# A nanobody against glycine cleavage system H protein

The nanobody covers a surface of the glycine cleavage system H protein where exposed strands meet helices and loops, mixing acidic side chains with hydrophobic patches. All structures and binding effects described here are computed, not measured.

Target: MSIPTDRTYSETHEWLKVEGDVLTIGLTSYAVDQLTDVTFAEMQPVGTEIGAGDSIGEVESVKTSSDVYSPVGGEIIEVNDEVESSPEILNSDPFEAGWLVKIKISDQGSLGDAMDAEAYSASIA

Starting nanobody: EVQLVESGGGLVQAGGFLRLSCELRGSSFPINNMAWFRQAPGKEREFVAGMSSKIKYAEFVKGRFTISRDNAKSTVYLQMSSLKPEDTAIYFCARALFGFIFDDPDSYHYWGRGTQVTVSS

Computed backbone of the complex, before any changes:
């Protein structure tokens, strides 16, 4: 799967899709490949206030784990329950069904420094 | 390009304290997934403290050292107190981007050059 062009990307391999004042965050296929088979995912609950740069949750495989980070501050307003019940969705469909949280933005943080798809593709080549 | 720059090392008497700093340069994203390791002459690099959304300390450190960060300065700190001669080592800062094990140095993507800490008796 090529890198979607309708969103931006962080250096810690989150994809970032902004629609109005809401940011949707997920993990790129590159990030998920670093874990191999994802066995566990847990996001912070709806209503959690986060600061720019804070972890919104974690994902794990048998050997490794990683936090998922947000470039923005705000409130988590949606969490993808399908990923928590079936973490393997991250392996099969990280860019669509594998979305993780939606955040109502109150602090833009480092969002303006995120890479477009071409820059991100170059960074992982 | 991404660089980690340690500072704050030096010579200190046993029982003293130091604060090490590690600045992340070449990135505008918040500092995260950071760790301190140390290496004494003739020994392997060993984990000291790590920070992501969680904090982990090596057993030998618990109670004496504190890891913290300042996102505005892109800097992670190691506050060391009650220093002992066996804490003498080069202290290295490390950063992981994704998928790591706190105390496994091979899981980290970037390393600083280190800062020397020498504790005299």
């Amino acid at each position: 799967m090529s890198i979607p062009t309708d969103r931006t990307y962080s250096e810690t391999h989150e994809w970032l899709k902004v629609e109005g004042d809401v940011l949707t965050i997920g993990l790129t296929s590159y990030a998920v490949d670093q874990l191999t088979d994802v066995t566990f995912a847990e996001m912070q609950p709806v209503g959690t206030e986060i600061g720019a740069g804070d972890s919104i949750g974690e994902v794990e495989s048998v050997k490794t784990s990683s936090d998922v980070y947000s470039p923005v501050g705000g409130e988590i307003i949606e969490v993808n329950d399908e990923v928590e019940s079936s973490p393997e969705i991250l392996n099969s469909d990280p860019f669509e069904a594998g979305w993780l949280v939606k955040i109502k933005i109150s602090d833009q943080g480092s969002l303006g420094d995120a890479m477009d798809a071409e820059a991100y593709s170059a960074s992982i080549a | 390009e991404v660089q980690l720059v340690e500072s704050g090392g030096g010579l200190v008497q046993a029982g003293g304290f130091l604060r090490l700093s590690c600045e992340l340069r070449g990135s505008s994203f918040p500092i995260n997934n950071m760790a301190w390791f140390r290496q004494a002459p003739g020994k392997e690099r060993e984990f000291v403290a790590g920070m992501s959304s969680k904090i982990k300390y090596a057993e030998f450190v618990k109670g004496r050292f504190t890891i913290s960060r300042d996102n505005a300065k892109s800097t992670v700190y190691l506050q060391m107190s009650s220093l002992k001669p066996e804490d003498t080592a080069i202290y290295f800062c490390a950063r992981a981007l994704f998928g790591f094990i706190f105390d496994d140095p091979d899981s980290y993507h970037y390393w600083g050059r280190g800062t020397q800490v020498t504790v005299s008796s």

Numbering is sequential along each chain, with no antibody scheme applied. Residues belong to the binder unless labelled as the target's. Each variant is compared with the parent sequence, the best design up to that point.

## 1. S27Y, G99S, F100Y

In CDR1, S27 hydrogen-bonds to target E11. In CDR3, the backbones of G99 and F100 hydrogen-bond to target S66 and S65, respectively. The way I see it, these substitutions are a large loss for predicted binding. No reliable pose emerges. Larger side chains may disturb the hydrogen bonds, but the culprit is not isolated.

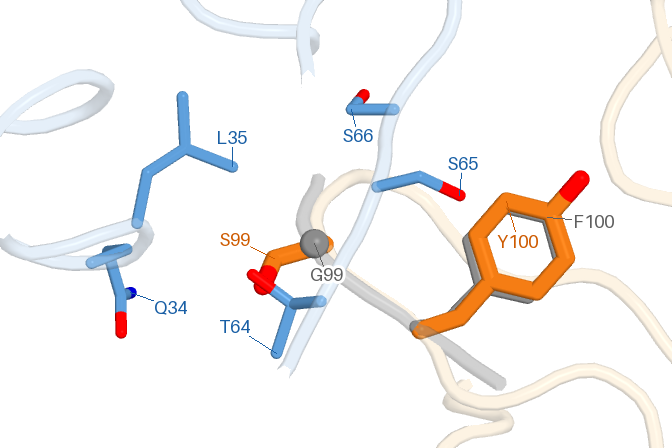
F100Y and G99S near target L35, S65 and S66, with old side chains gray, new ones orange and target residues blue. Throughout, dashed lines are the polar contacts of just the one model drawn; a bond that most other predictions lack is treated as absent in the text.

## 2. S28A, L97I

S28 in CDR1 hydrogen-bonds to target D113, while L97 in CDR3 grazes target E11, T12 and H13. The pair appears detrimental to modelled binding. I97 rests against target T12 and F98 reaches target H13, but A28 has no hydroxyl to offer. The lost hydrogen bond may outweigh the added packing.

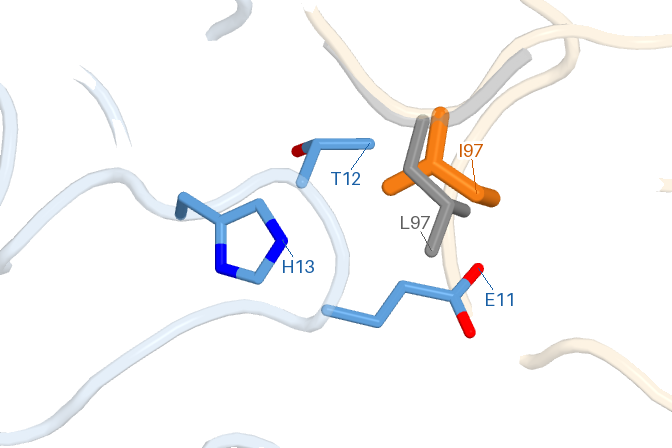
L97I beside target E11, T12 and H13.

## 3. S28T, K54S

S28 bonds to target D113, and K54 in CDR2 forms a salt bridge with target E58. Relative to the parent sequence, these substitutions make the predicted interaction much weaker. The binder cannot be placed with confidence. Threonine keeps a hydroxyl, so I suspect the loss of lysine's charge more.

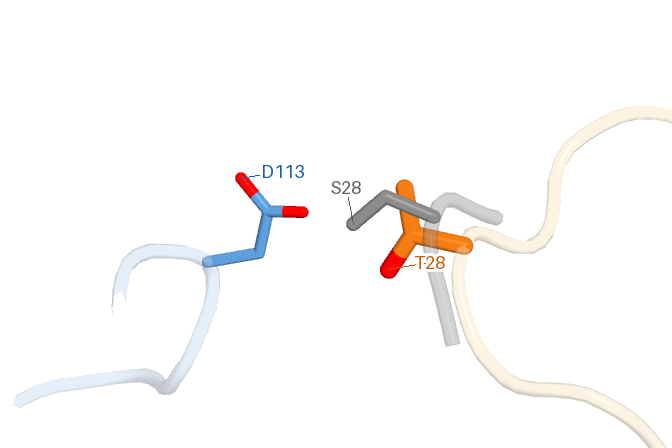
S28T beside target D113.

## 4. F29Y, F98G, I101R

F29 lies against target S10 and E11, F98 against target L27, A31, L35 and S66, and I101 against target T64. If we introduce all three substitutions, we can expect far looser binding. The pose becomes uncertain. Stripping the ring from a largely hydrophobic patch at F98 is a plausible cause, though the other changes may contribute.

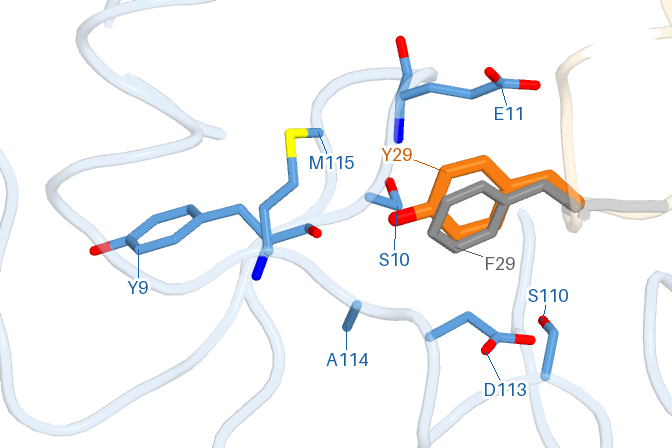
F29Y near target S10 and E11, with the variant laid onto the earlier design's pose.

## 5. S28F, F29G, N32V

These CDR1 positions meet target D113 (S28), S10 and E11 (F29), and Y69 (N32). I read the combination as a gain for predicted binding, and it becomes the parent sequence. F28 leans on target D113 without a hydrogen bond, G29 only brushes the surface, and V32 stays against target Y69. Valine may suit that aromatic face better, and glycine may let the loop settle.

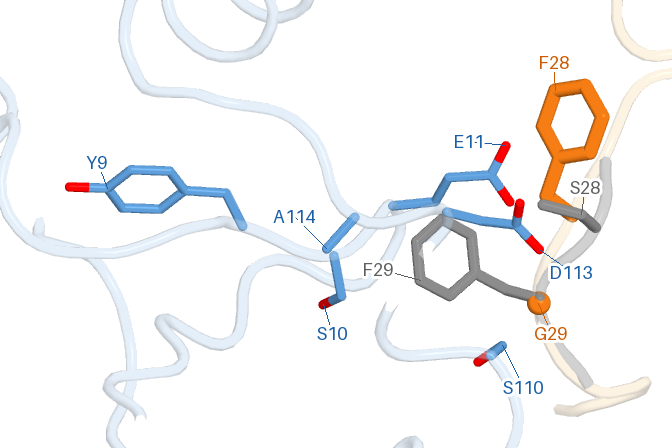
F29G and S28F near target S10, E11 and D113.

## 6. F28S, V32N

F28 contacts target D113, and V32 contacts target Y69. Reverting both appears detrimental to computed binding. The restored residues keep those partners, but S28 does not regain its hydrogen bond and N33 loses its packing against target Y69. At least one of F28 and V32 therefore seems to help alongside G29.

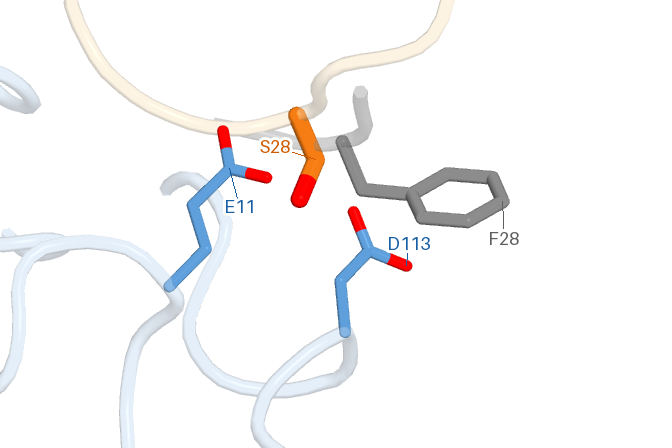
F28S near target E11 and D113.

## 7. F28K, R95Y, I101E

F28 rests on target D113 and I101 on target T64. R95 in CDR3, initially salt-bridged to target E11, now only skims that residue and target T12. Relative to the parent sequence, the modelled interaction becomes much weaker, with no dependable pose. Losing arginine and adding glutamate could be unfavorable near an acidic surface, but contacts cannot confirm this.

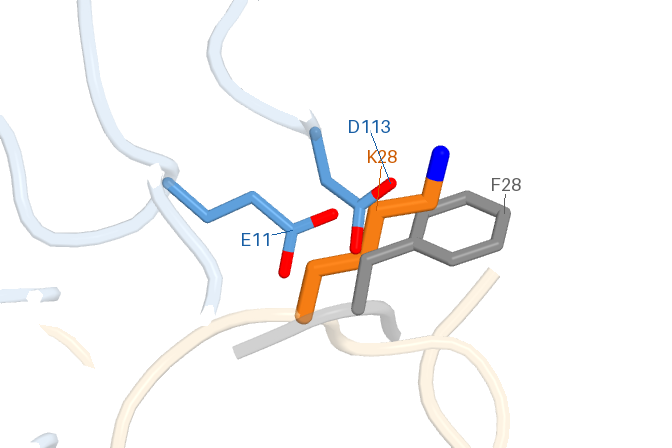
F28K near target E11 and D113.

## 8. F28R, P30L

F28 touches target D113, and P30 in CDR1 touches target G53. If we introduce this pair, we can expect steady binding, so the parent sequence stays. R28 adds a salt bridge to target D113, and L30 extends to target Y69. The extra contacts bring no clear benefit, perhaps because an exposed ion pair gains little over contact with water.

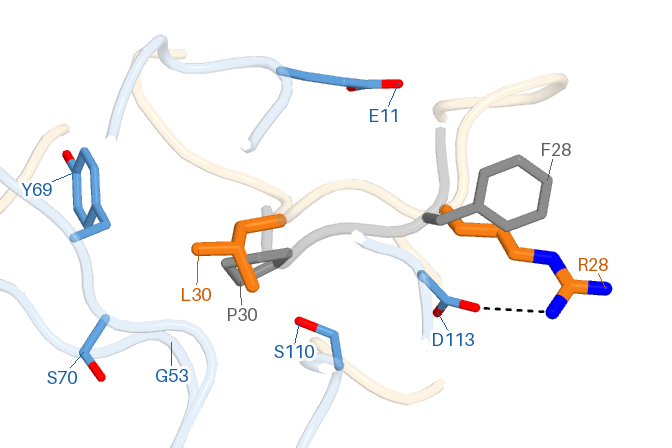
F28R and P30L near target G53, Y69 and D113.

## 9. R95K, F98V

R95 sits at the edge of target E11 and T12, while F98 spans target L27, A31, L35, V59 and S66. As I see it, this pair is a large loss for predicted binding. No trustworthy pose remains. Lysine preserves the charge, which points toward valine being too short for the hydrophobic patch, although arginine's shape may also matter.

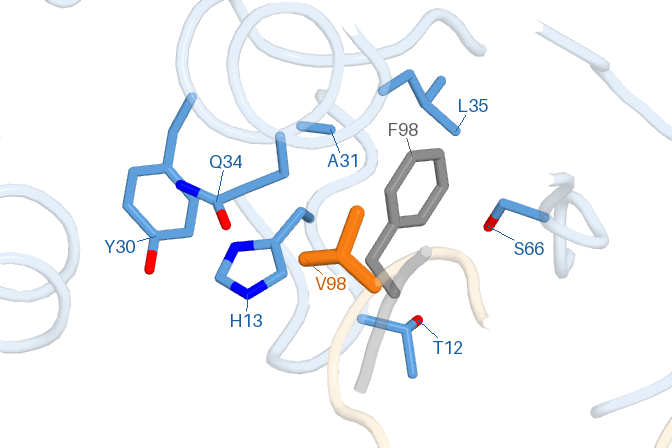
F98V near target H13, A31, L35 and S66.

## 10. L97P, I101M

L97 lightly touches target E11, T12 and H13, and I101 lies against target T64. The substitutions appear detrimental to modelled binding. P97 grazes target T12 and H13, while M101 only grazes target K63 and T64. Proline may constrain CDR3 unfavorably, but these small contact changes do not settle the cause.

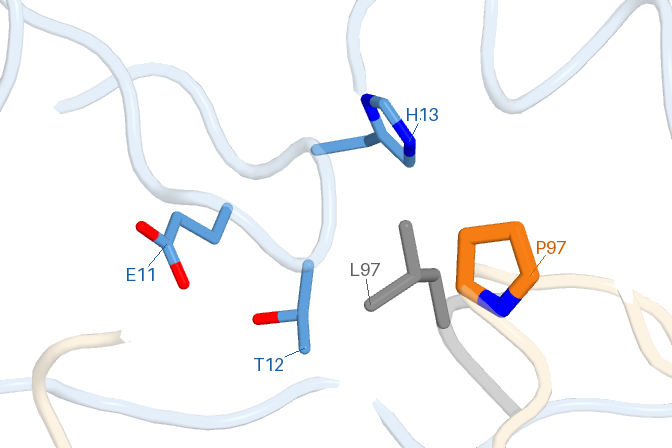
L97P beside target E11, T12 and H13.

## 11. P30Y, G99A

P30 contacts only target G53, and G99 makes a backbone hydrogen bond to target S66. Relative to the parent sequence, the pair makes the predicted interaction stronger and is carried forward. Y30 spreads across target A52, G53, P71 and S110, hydrogen-bonding to the last one's backbone. A99 keeps the backbone bond and adds contact with target Q34 and L35. Both plausibly fill unused space.

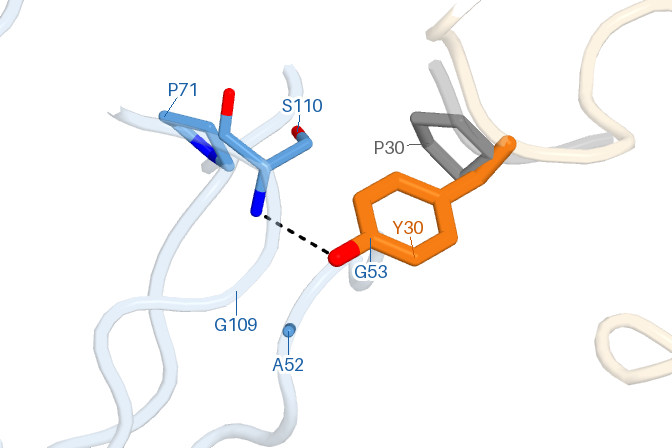
P30Y near target A52, G53, P71 and S110.

## 12. Y30L, A99S

Y30 covers the target loops at A52, G53, P71 and S110. A99 meets target Q34 and L35 and bonds to target S66. If we introduce both substitutions, we can expect much looser binding. L30 retains only target G53 and P71, S99 loses the backbone bond, and I101 leaves target T64. Leucine seemed tolerable in variant 8, so beyond the loss of tyrosine's contacts, serine may be unsettling CDR3.

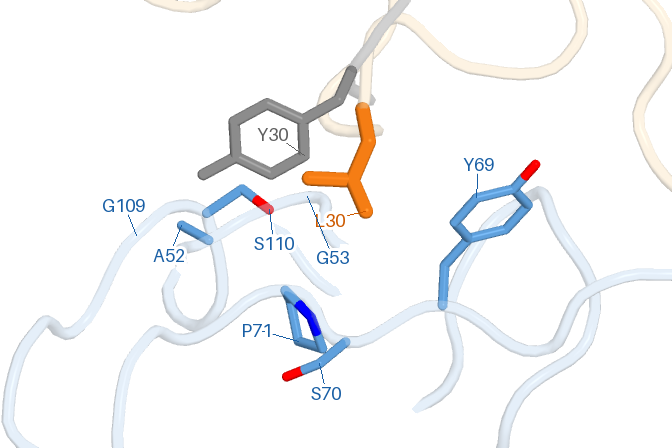
Y30L near target A52, G53, P71 and S110.

## 13. I31V, I101D

I31 in CDR1 has no persistent target contact, and I101 rests on target T64. I take this pair as a gain for predicted binding, and it becomes the parent sequence. V31 also makes no steady contact, and D101 only brushes target T64. F98 gains target H13 while A99 loses target Q34. The contacts do not explain the improvement, which may reflect subtle loop adjustments.

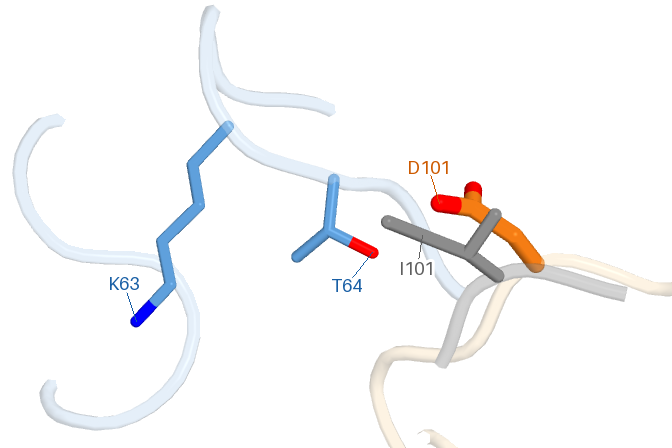
I101D near target K63 and T64.

## 14. S27T, F98L

S27 hydrogen-bonds to target E11, and F98 contacts target H13, L27, A31, L35 and S66. The pair appears detrimental to computed binding. T27 preserves the hydrogen bond, but L98 touches only target H13, A31 and Q34. A99 loses its backbone bond to target S66, despite small gains nearby and at Y30. Leucine probably fills the patch less well than phenylalanine.

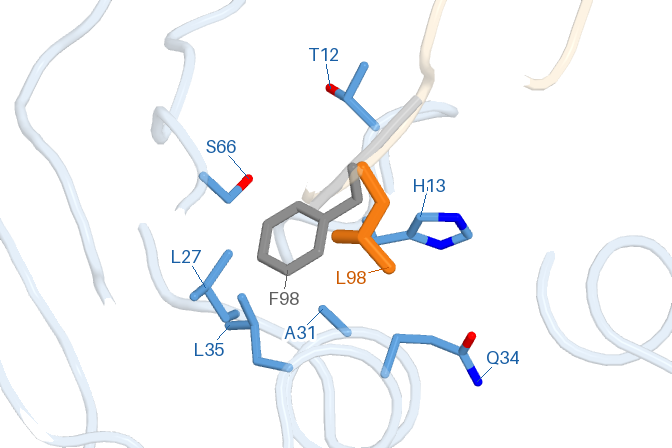
F98L near target H13, L27, A31 and L35.

## 15. F28S, Y30P

F28 lies on target D113, while Y30 covers the target loops and bonds to the backbone of target P71 and S110. Relative to the parent sequence, these reversions make the predicted interaction weaker. S28 still touches target D113, but P30 reaches only target G53. A new hydrogen bond from D101 to target T64 apparently cannot make up for the lost aromatic contacts.

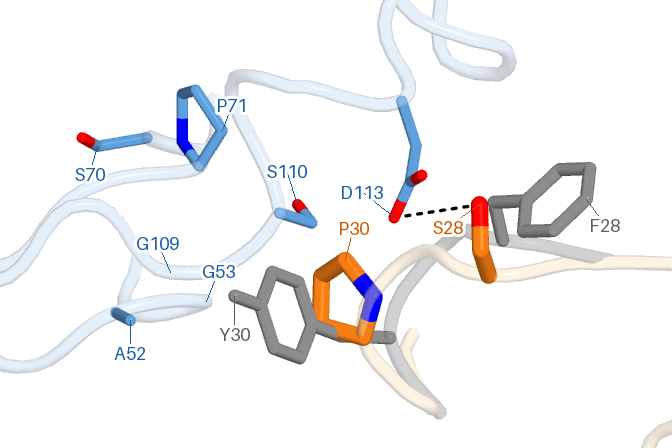
Y30P and F28S near target G53, P71, S110 and D113.

## The resulting design

Variant 13 is the best overall, with a confidently modelled interface and predicted binding far better than at the start. It carries S28F, F29G, P30Y, I31V, N32V, G99A and I101D.

Final nanobody: EVQLVESGGGLVQAGGFLRLSCELRGSFGYVVNMAWFRQAPGKEREFVAGMSSKIKYAEFVKGRFTISRDNAKSTVYLQMSSLKPEDTAIYFCARALFAFDFDDPDSYHYWGRGTQVTVSS

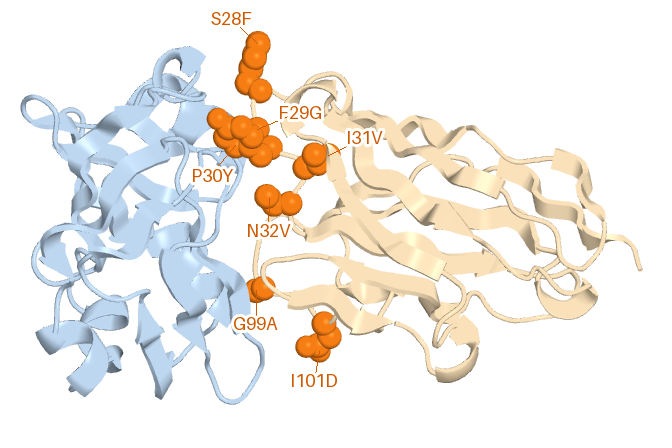
The final complex, with the target pale blue, the binder pale orange and side chains that differ from the start as orange spheres.

## What this target wants

The predictions favor two aromatic anchors: F98 on the hydrophobic patch around target L27, A31 and L35, and Y30 across the target loops at G53, P71 and S110. Beside F98, they favor a small alanine at 99, with the backbones of 99 and 100 bonded to target S66 and S65. In CDR1, they favor F28 against target D113 and V32 against target Y69, although a variant with R28 does about as well.

Polar contacts complete the modelled interface. S27 and R95 engage target E11, N33 bonds to target Y69, and S52 and S53 bond to target D67. K54 and framework R69 form salt bridges with target E58 and D54, respectively. Position 101 can apparently do without hydrophobic packing.

The predictions argue against shrinking F98 or Y30, placing serine at 99, changing L97 or R95, and removing the charge of K54. Every variant combines substitutions, so each of these preferences remains an inference.